The target is a winged helix-turn-helix transcriptional regulator from Cetobacterium, or possibly one domain of it.

Target sequence: MKIREKYTCPLELAYDILKGKWKMVILYQIHWRGKASLSELENDIVGINQKMLLQHLKELMKFGFVEKYNYEGYPLRVEYFLTENRGKKVVKVLEMMQDIGKEILDEIEK

Starting binder: MSEAERLFMQIGEAKDYDTMYRLMKQAVEVLKSPKAEELLRKFLAYVKAVREDEEKNKSEEEKNEDFEMYKALVLQVLQNIDEEKKANQ

Predicted starting complex, target first:
Amino acid sequence: MKIREKYTCPLELAYDILKGKWKMVILYQIHWRGKASLSELENDIVGINQKMLLQHLKELMKFGFVEKYNYEGYPLRVEYFLTENRGKKVVKVLEMMQDIGKEILDEIEK
Amino acid sequence: MSEAERLFMQIGEAKDYDTMYRLMKQAVEVLKSPKAEELLRKFLAYVKAVREDEEKNKSEEEKNEDFEMYKALVLQVLQNIDEEKKANQ
């Protein structure tokens, strides 16, 4: 992802990083699991392909939302988790968004 | 150490997609699993997509990071398939 030369508001940068079909869902699935492998995330997220998953995880790590841990030994295990500061901060935002979505969805289904 | 586990170690040592492909074909034969066949199809689709994007401005370091990241995914799936087959014995 390319950062713009100028922003009207810092919110635009946060949106540019998090926008799209998959990035917020990836963050939320990692949050839900506590930590997750790539194969677990691929299986959790309907319609995502492996290239998109890797690309999005790299971006989320670059911007400090996600970290990885390489376990020693066999079987090979690499897991991803949310960072203590920025990762946990974004989850609070996503939880509020989820609450809004549920309220609207409940109203529609009545 | 089983034949599958030996192949997985060789895949872990692979430095490029062509080497991975050769070893994955052998792993599919050894595992005899529809899940392994599906993984091979996904691998080919992934490599095709990556090669079509190689004109983007990625450094060799970024390409290697992408390769290592994807290799870990493939190995984890292969190992899960192998463990499932062992648990069914």
């Amino acid at each position: 992802m390319k950062i713009r030369e100028k922003y009207t508001c810092p919110l635009e940068l946060a949106y540019d990083i998090l926008k799209g079909k998959w990035k917020m869902v990836i963050l939320y699935q990692i949050h839900w699991r506590g930590k997750a492998s790539l194969s677990e995330l691929e299986n959790d997220i309907v319609g995502i392909n492996q290239k998109m998953l890797l690309q999005h995880l790299k971006e989320l790590m670059k911007f400090g939302f996600v970290e990885k841990y390489n376990y020693e030994g066999y079987p090979l295990r690499v897991e991803y988790f949310l960072t203590e500061n920025r990762g946990k901060k974004v989850v609070k935002v996503l939880e509020m968004m989820q609450d809004i979505g549920k309220e609207i969805l409940d109203e529609i289904e009545k | 150490m089983s034949e599958a586990e030996r192949l997985f170690m060789q895949i872990g040592e692979a430095k490029d997609y062509d080497t991975m492909y050769r070893l994955m074909k052998q792993a599919v034969e050894v595992l005899k699993s529809p899940k392994a066949e599906e993984l091979l199809r996904k691998f080919l689709a992934y490599v095709k997509a990556v090669r079509e994007d190689e004109e983007k401005n990625k450094s060799e370091e970024e390409k290697n990071e992408d390769f290592e990241m994807y290799k870990a995914l493939v190995l984890q799936v292969l190992q899960n398939i192998d463990e499932e087959k062992k648990a069914n014995q």

Every structure and effect here comes from a computer model, with nothing measured in the lab.

## Mutant 1

Problem: What happens when the starting binder takes F8→V in helix 1, Y46→K in helix 3, and M69→E and L73→M in helix 4?

Solution: Predicted binding is far weaker, and the starting design remains the incumbent. Binder F8 only grazed the target, but Y46, M69 and L73 covered a patch that includes target L38, Q50, L54 and L57. Putting charges on this largely oily surface is probably costly, though the model finds no reliable placement for the mutant and no swap can be singled out.

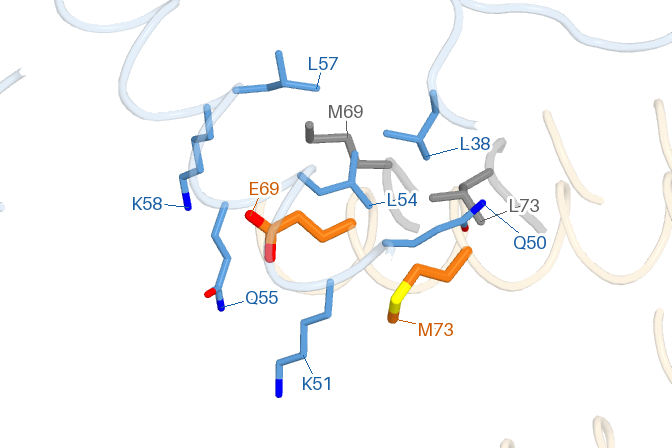
M69→E and L73→M near target L38, Q50, L54 and L57, with old side chains gray, new ones orange and target residues blue. Here and below, any dashes link polar atoms that lie close in one sampled model; the text follows the consensus of the predictions, so the two can differ.

## Mutant 2

Problem: What does V77→H do in the binder's helix 4?

Solution: Predicted binding is about the same, so the incumbent stays. Valine hardly reached target S39, whereas histidine rests against it and hydrogen bonds to target E42. The contacts don't explain why this brings no gain.

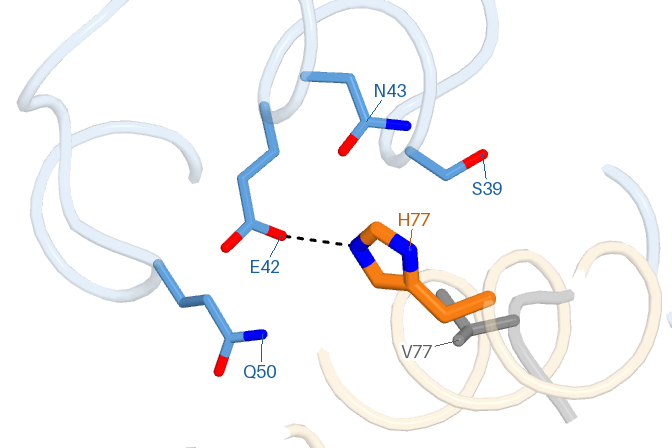
V77→H beside target S39 and E42.

## Mutant 3

Problem: How does the binder fare with F8→I, D53→E, A72→V and Q76→S?

Solution: The set is predicted to improve binding, and all four swaps enter the new incumbent. Binder A72 scarcely touched the target, but valine's extra methyl groups reach target L38, L76 and V78. Binder Q76 leaned on target R77, while serine hydrogen bonds to target S37 and S39, including the S39 backbone. Binder I8 meets target P75, and E53 keeps aspartate's salt bridge to target K51.

Some packing is lost elsewhere, such as binder M69 against target Y80. A better-filled hydrophobic patch with hydrogen bonds beside it plausibly outweighs that, but the credit belongs to the group.

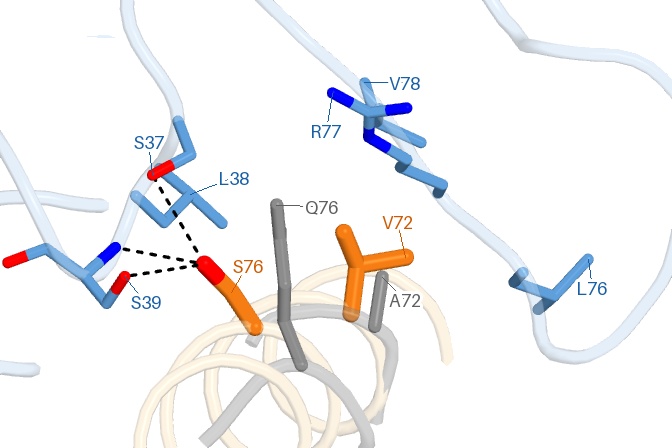
Q76→S and A72→V with target S37, L38, S39, L76 and V78.

## Mutant 4

Problem: What follows from L39→F and E53→D in helix 3, with L73→Q in helix 4?

Solution: Predicted binding hardly changes, and none is kept. Binder L73 lay against target L38, Q50 and L54. Glutamine holds on to L38 and uses its amide to hydrogen bond to target S39. Binder D53 still pairs with target K51, and F39 skims target Q50 as leucine did. The binder also shifts, gaining helix 3 packing on target K51 while its V72 leaves target L38, so gains and losses may cancel.

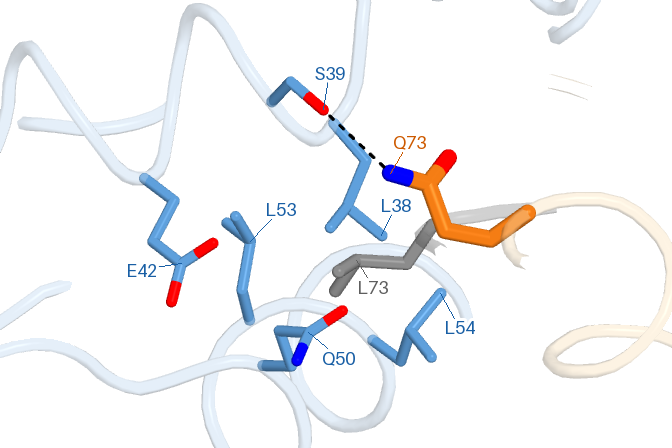
L73→Q among target L38, S39, Q50 and L54.

## Mutant 5

Problem: What does V77→H do on the incumbent from mutant 3?

Solution: Here it is predicted to stabilize the complex, and it is carried forward. Histidine keeps valine's packing on target S39 and adds a hydrogen bond to target E42, whose carboxylate suits a polar ring. Binder N80 gains a hydrogen bond to target S39 too.

The same swap was neutral in mutant 2, so its value depends on the surroundings. Perhaps the neighboring S76 now seats the helix more favorably.

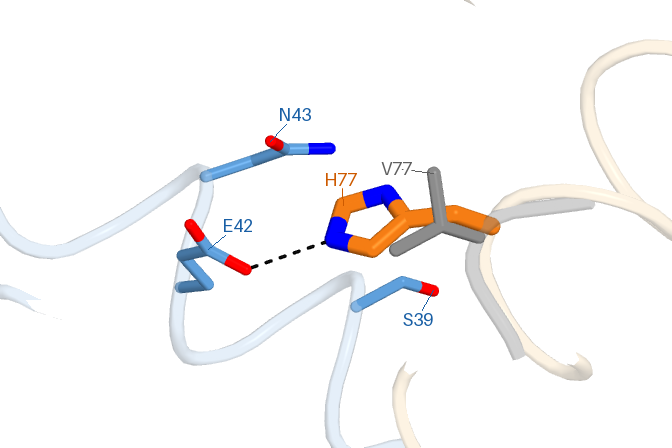
V77→H next to target S39, E42 and N43.

## Mutant 6

Problem: How does helix 4 respond to Y70→I, S76→N, H77→Y and Q79→M?

Solution: These swaps are expected to hurt badly, and they are dropped. In the incumbent, binder Y70, S76 and H77 hydrogen bond to target Q50, S37, S39 and E42, while Q79 touches target P75. Isoleucine has no hydroxyl, and asparagine and tyrosine put their polar groups farther out than the residues they replace. Disturbing these bonds together may be the trouble, but there is no dependable bound structure to check.

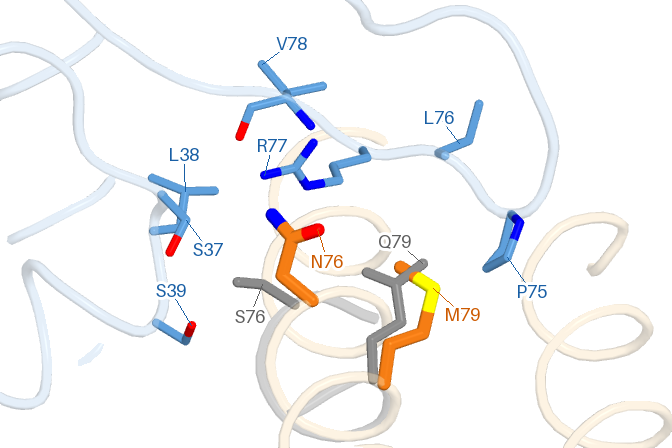
S76→N and Q79→M laid onto the earlier design's pose, near target S37, S39 and P75.

## Mutant 7

Problem: Does E52→A in helix 3 matter?

Solution: It makes no real difference to predicted binding and is not kept. Neither side chain has a lasting contact with the target, so removing the charge presumably leaves the interface alone.

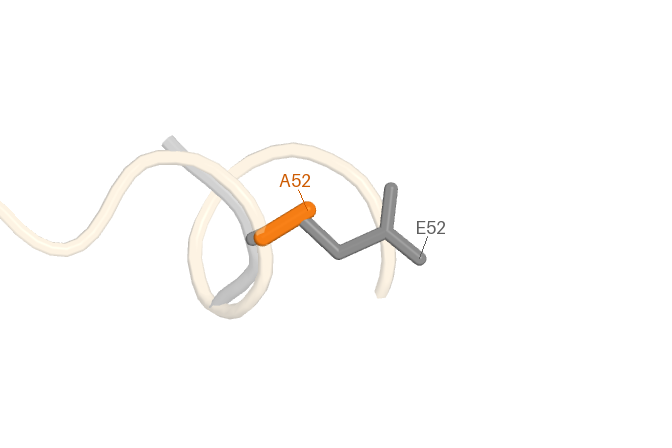
E52→A, with no target residue close enough to draw.

## Mutant 8

Problem: What comes of F43→H and K56→N in helix 3, plus N80→D in helix 4?

Solution: Predicted binding is stronger, and this becomes the incumbent. Binder positions 43 and 56 make no regular target contact before or after. Binder D80 hydrogen bonds to target S39 as asparagine did, and a charged acceptor may hold that hydroxyl better. Meanwhile binder Y46 gains packing on target Q50 and L54, and binder Y70 lets go of Q50. The benefit could be indirect, and no swap is tested alone.

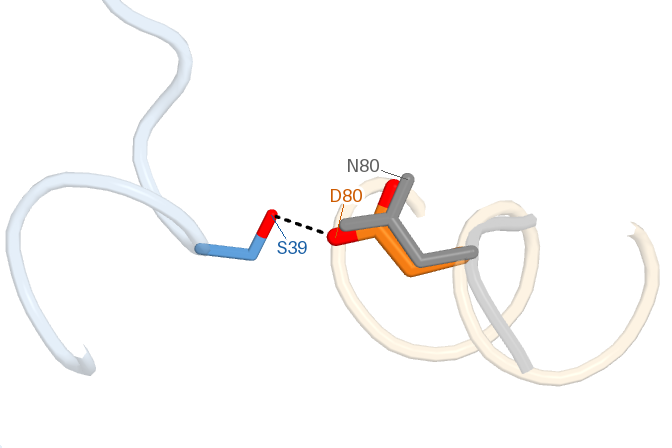
N80→D beside target S39.

## Mutant 9

Problem: What is the effect of K42→D, V72→A and L73→Q together?

Solution: They are predicted to destabilize the complex severely, so the incumbent stands. Binder K42 formed a salt bridge with target E42, which aspartate would be expected to repel. The other swaps strip hydrophobic surface from around target L38. Since mutant 4 tolerated L73→Q, the charge reversal, the smaller residue at 72 or the combination is the likelier cause. The model cannot place this mutant with confidence.

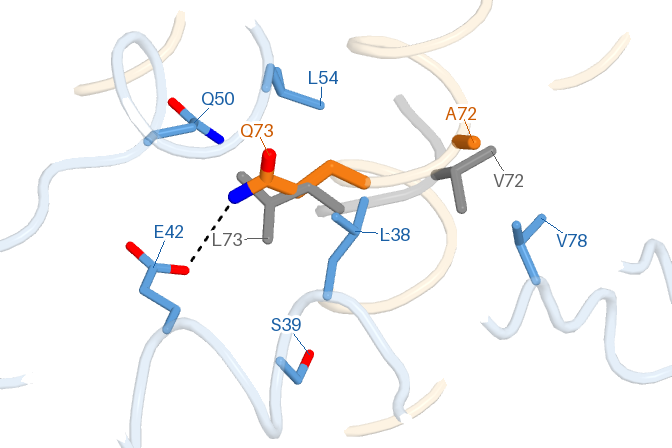
L73→Q and V72→A near target L38, L54 and V78.

## Mutant 10

Problem: How does M69→L in helix 4 compare with the incumbent?

Solution: Predicted binding holds level, and methionine stays. It touches target L54 and L57, while the shorter leucine reaches only L54. Binder K58 also comes near the like-charged target K51. Keeping a hydrophobic side chain on L54 appears to be enough.

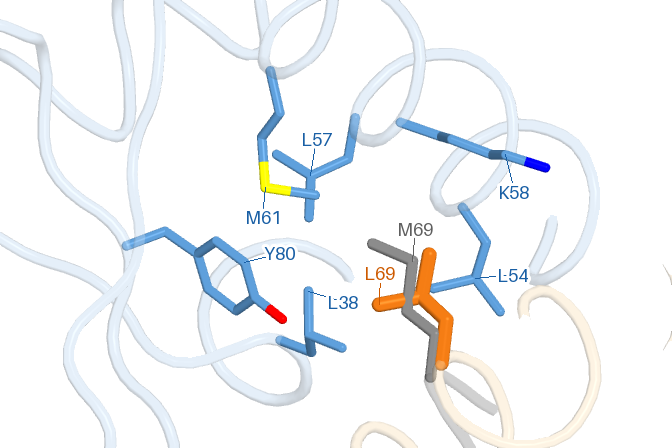
M69→L facing target L54 and L57.

## Mutant 11

Problem: What do A4→Q, I8→S and M9→F in helix 1 do alongside Q79→K?

Solution: The complex is predicted to be about as stable as before, and nothing is adopted. Binder position 4 stays clear of the target. Binder S8 still meets target P75 and F9 still meets target Y74, suggesting that this loop accepts varied partners. Binder K79 leaves P75 to lie against target R77, an awkward pairing of positive charges that the added packing of binder L75 on P75 may offset.

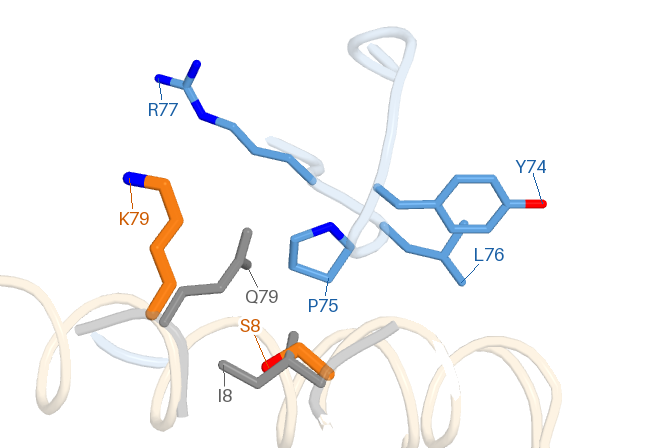
Q79→K and I8→S by target Y74, P75 and R77.

## Mutant 12

Problem: What happens with G12→D in helix 1?

Solution: It is expected neither to help nor to hurt, and glycine remains. Aspartate reaches target L76, which glycine did not, but binder L75 loses that same partner and binder H77 loses its packing on target E42. This looks like an even trade.

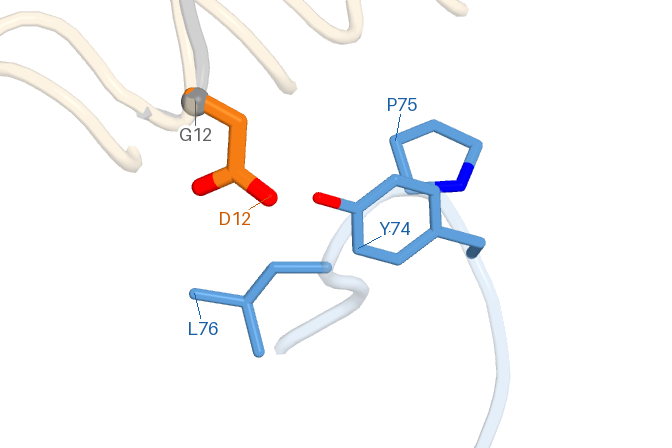
G12→D near target P75 and L76.

## Mutant 13

Problem: Where do K63→R, S76→E and H77→N in helix 4 leave the binder?

Solution: Predicted binding is essentially unchanged, and the incumbent carries on. Binder E76 gives up serine's bond to target S37 but hydrogen bonds to target S39 and to the backbone of L38, S39 and V78. Binder N77 keeps the bond to target E42 without histidine's packing, and position 63 stays out of contact. Quite different polar side chains can apparently serve here if they find suitable partners.

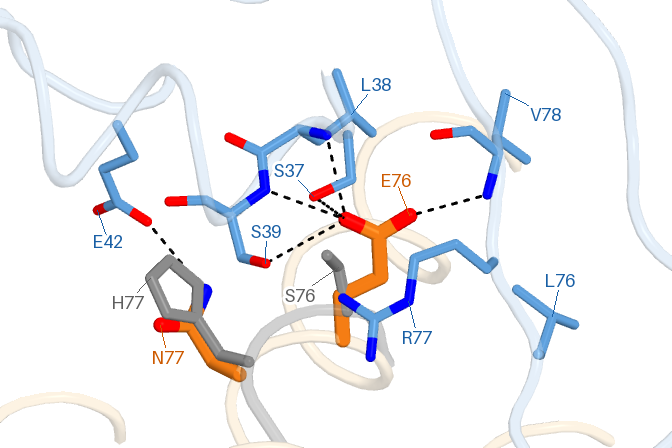
S76→E and H77→N with target L38, S39, E42 and V78.

## Mutant 14

Problem: What does reversing a charge in helix 3 with E53→K do?

Solution: Predicted binding barely moves, and the swap is left behind. Glutamate packed against target K51 and formed a salt bridge with it, while lysine makes no persistent contact. That bridge therefore seems to contribute little, perhaps because water competes for both charges.

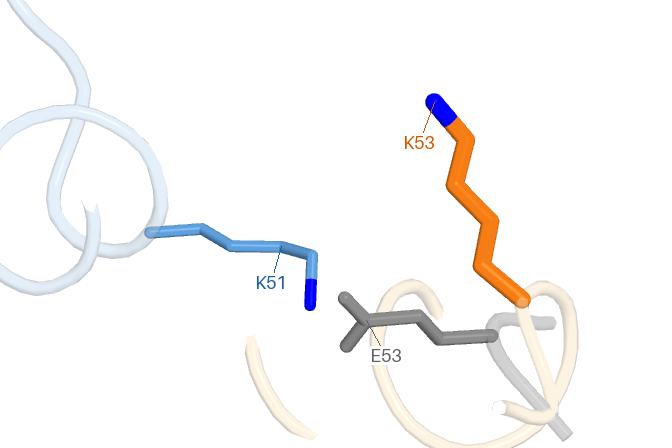
E53→K and target K51.

## Mutant 15

Problem: How do L39→F, Y46→F, L73→V and D80→N play out?

Solution: They are predicted to impair binding sharply and are discarded. No credible complex emerges, leaving only the old contacts as a guide. Binder Y46, which lay across target Q50, K51 and L54, loses its hydroxyl. Valine at 73 may be too short to span target L38, Q50 and L54 as leucine did. Binder F39 and N80, by contrast, both appeared in earlier designs without such a collapse.

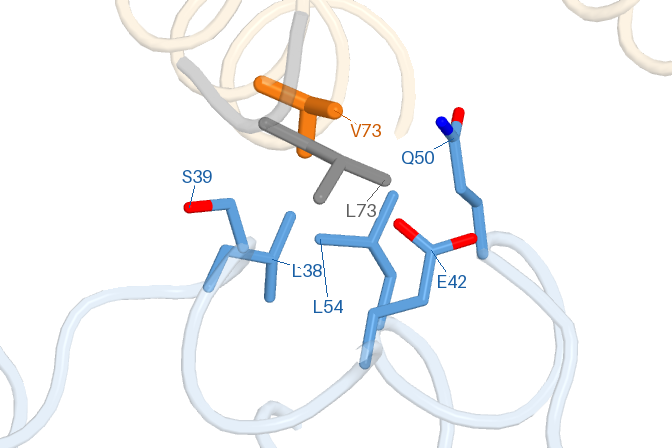
L73→V near target L38, Q50 and L54.

## Mutant 16

Problem: What results from E5→M, Y46→I and M69→Y?

Solution: Predicted binding is much weaker, so the incumbent is retained. Binder I46 only brushes target Q50, where tyrosine covered Q50, K51 and L54. Binder Y69 keeps target L54 but exchanges L57 for K58, and the neighboring Y70 comes off L54. Binder M5 packs against target Y74 in place of a backbone hydrogen bond. Thinner coverage of the target's Q50 to L57 stretch is a plausible cause.

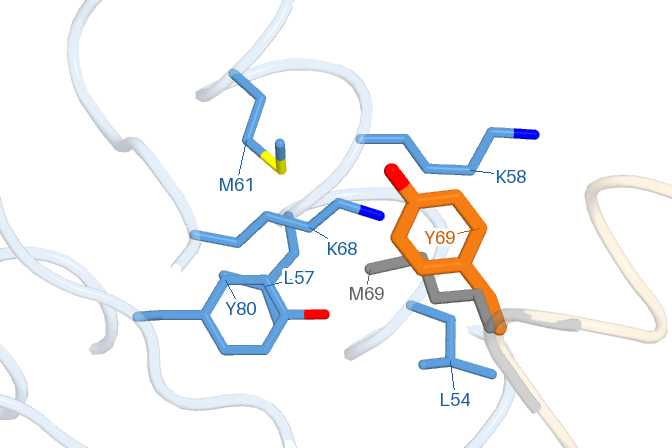
M69→Y beside target L54, L57 and K58.

## Mutant 17

Problem: How does the binder do with M9→Y, Y46→Q and D66→W?

Solution: The combination is expected to hurt and is not taken up. Binder Q46 has none of tyrosine's steady contacts, and Y70 again loses target L54. Binder W66 trades a salt bridge with target K58 for packing on target K51, L54 and Q55, while binder E65 picks up the bridge. Binder Y9 stays on target Y74 and adds a backbone hydrogen bond. Tryptophan may partly replace the missing ring at 46, which could explain a milder loss than in mutant 16.

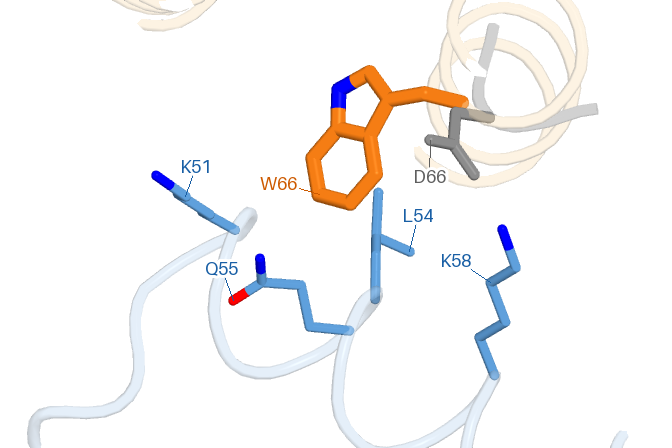
D66→W with target K51, L54, Q55 and K58.

## Mutant 18

Problem: Does shortening a helix 4 side chain with E83→D change anything?

Solution: Predicted binding is much the same, and glutamate stays. Either acid forms a salt bridge with target R77, whose long, flexible side chain can probably adjust. Binder L75 slips off target L76 at no evident cost.

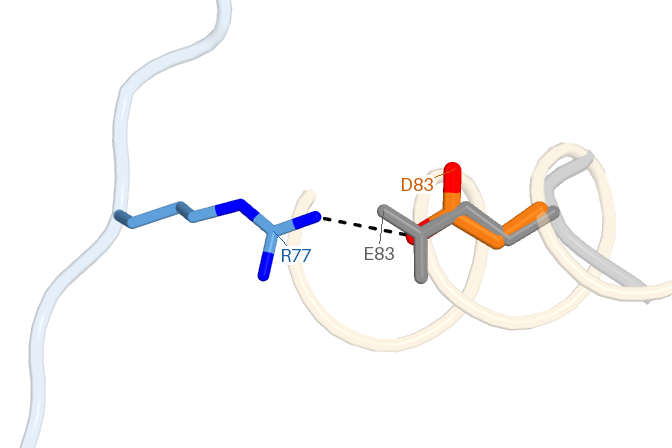
E83→D opposite target R77.

## Mutant 19

Problem: What do K42→N, E53→D, S76→D and H77→K do together?

Solution: They are predicted to destabilize the complex greatly and are rejected. Binder N42 loses lysine's salt bridge to target E42 and most of its contact with Q50, though binder K77 now pairs with E42. Binder D76 bonds to the backbone of target L38 and S39 but drops the bond to S37, and binder L73 moves from target L54 to S39. Binder D53 still pairs with target K51. Since mutant 13 tolerated other residues at 76 and 77, losing K42 is a reasonable suspect, though an unproven one.

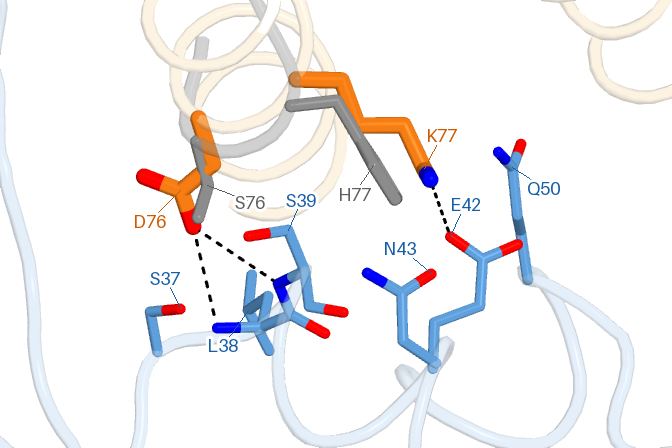
S76→D and H77→K near target S37, L38, S39 and E42.

## What this target wants

The best design is mutant 8, with far stronger predicted binding than the start. It carries F8→I, F43→H, D53→E, K56→N, A72→V, Q76→S, V77→H and N80→D.

Final binder: MSEAERLIMQIGEAKDYDTMYRLMKQAVEVLKSPKAEELLRKHLAYVKAVREEEENNKSEEEKNEDFEMYKVLVLSHLQDIDEEKKANQ

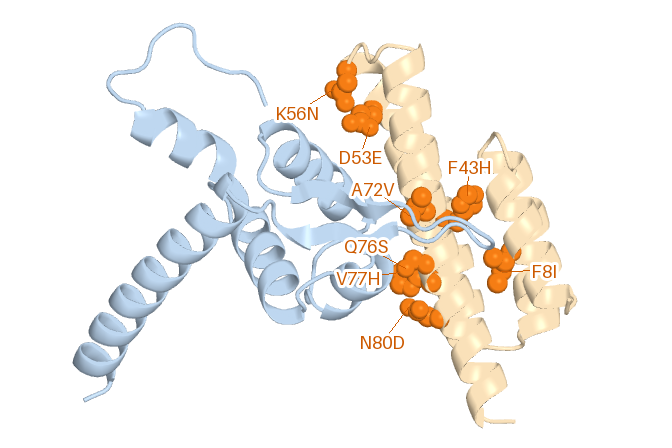
The final complex, with the target pale blue, the binder pale orange and side chains that differ from the start as orange spheres.

The predictions favor a hydrophobic center over target L38, L54, L57 and V78, supplied by methionine or leucine at binder 69, tyrosine at 70, valine at 72 and leucine at 73. In helix 3 they favor Y46 across target Q50, K51 and L54, and K42 opposite target E42. Every mutant that replaces either is predicted to bind more weakly, although each has other swaps too.

Beside that center, they favor hydrogen bonding to target S37, S39 and E42 through binder S76, H77 and D80, with glutamate and asparagine an acceptable pair at 76 and 77. The edges look more forgiving: binder 8 and 9 accept other side chains, 83 takes either acid, and the salt bridge from 53 is dispensable.

The changes to avoid, on these predictions, are charges in the hydrophobic center, an acid facing target E42, and swaps that shrink the center or disturb several hydrogen bonds at once. An added contact does not by itself promise stronger predicted binding, and a swap that is neutral in one design can be worth retesting once its neighbors change.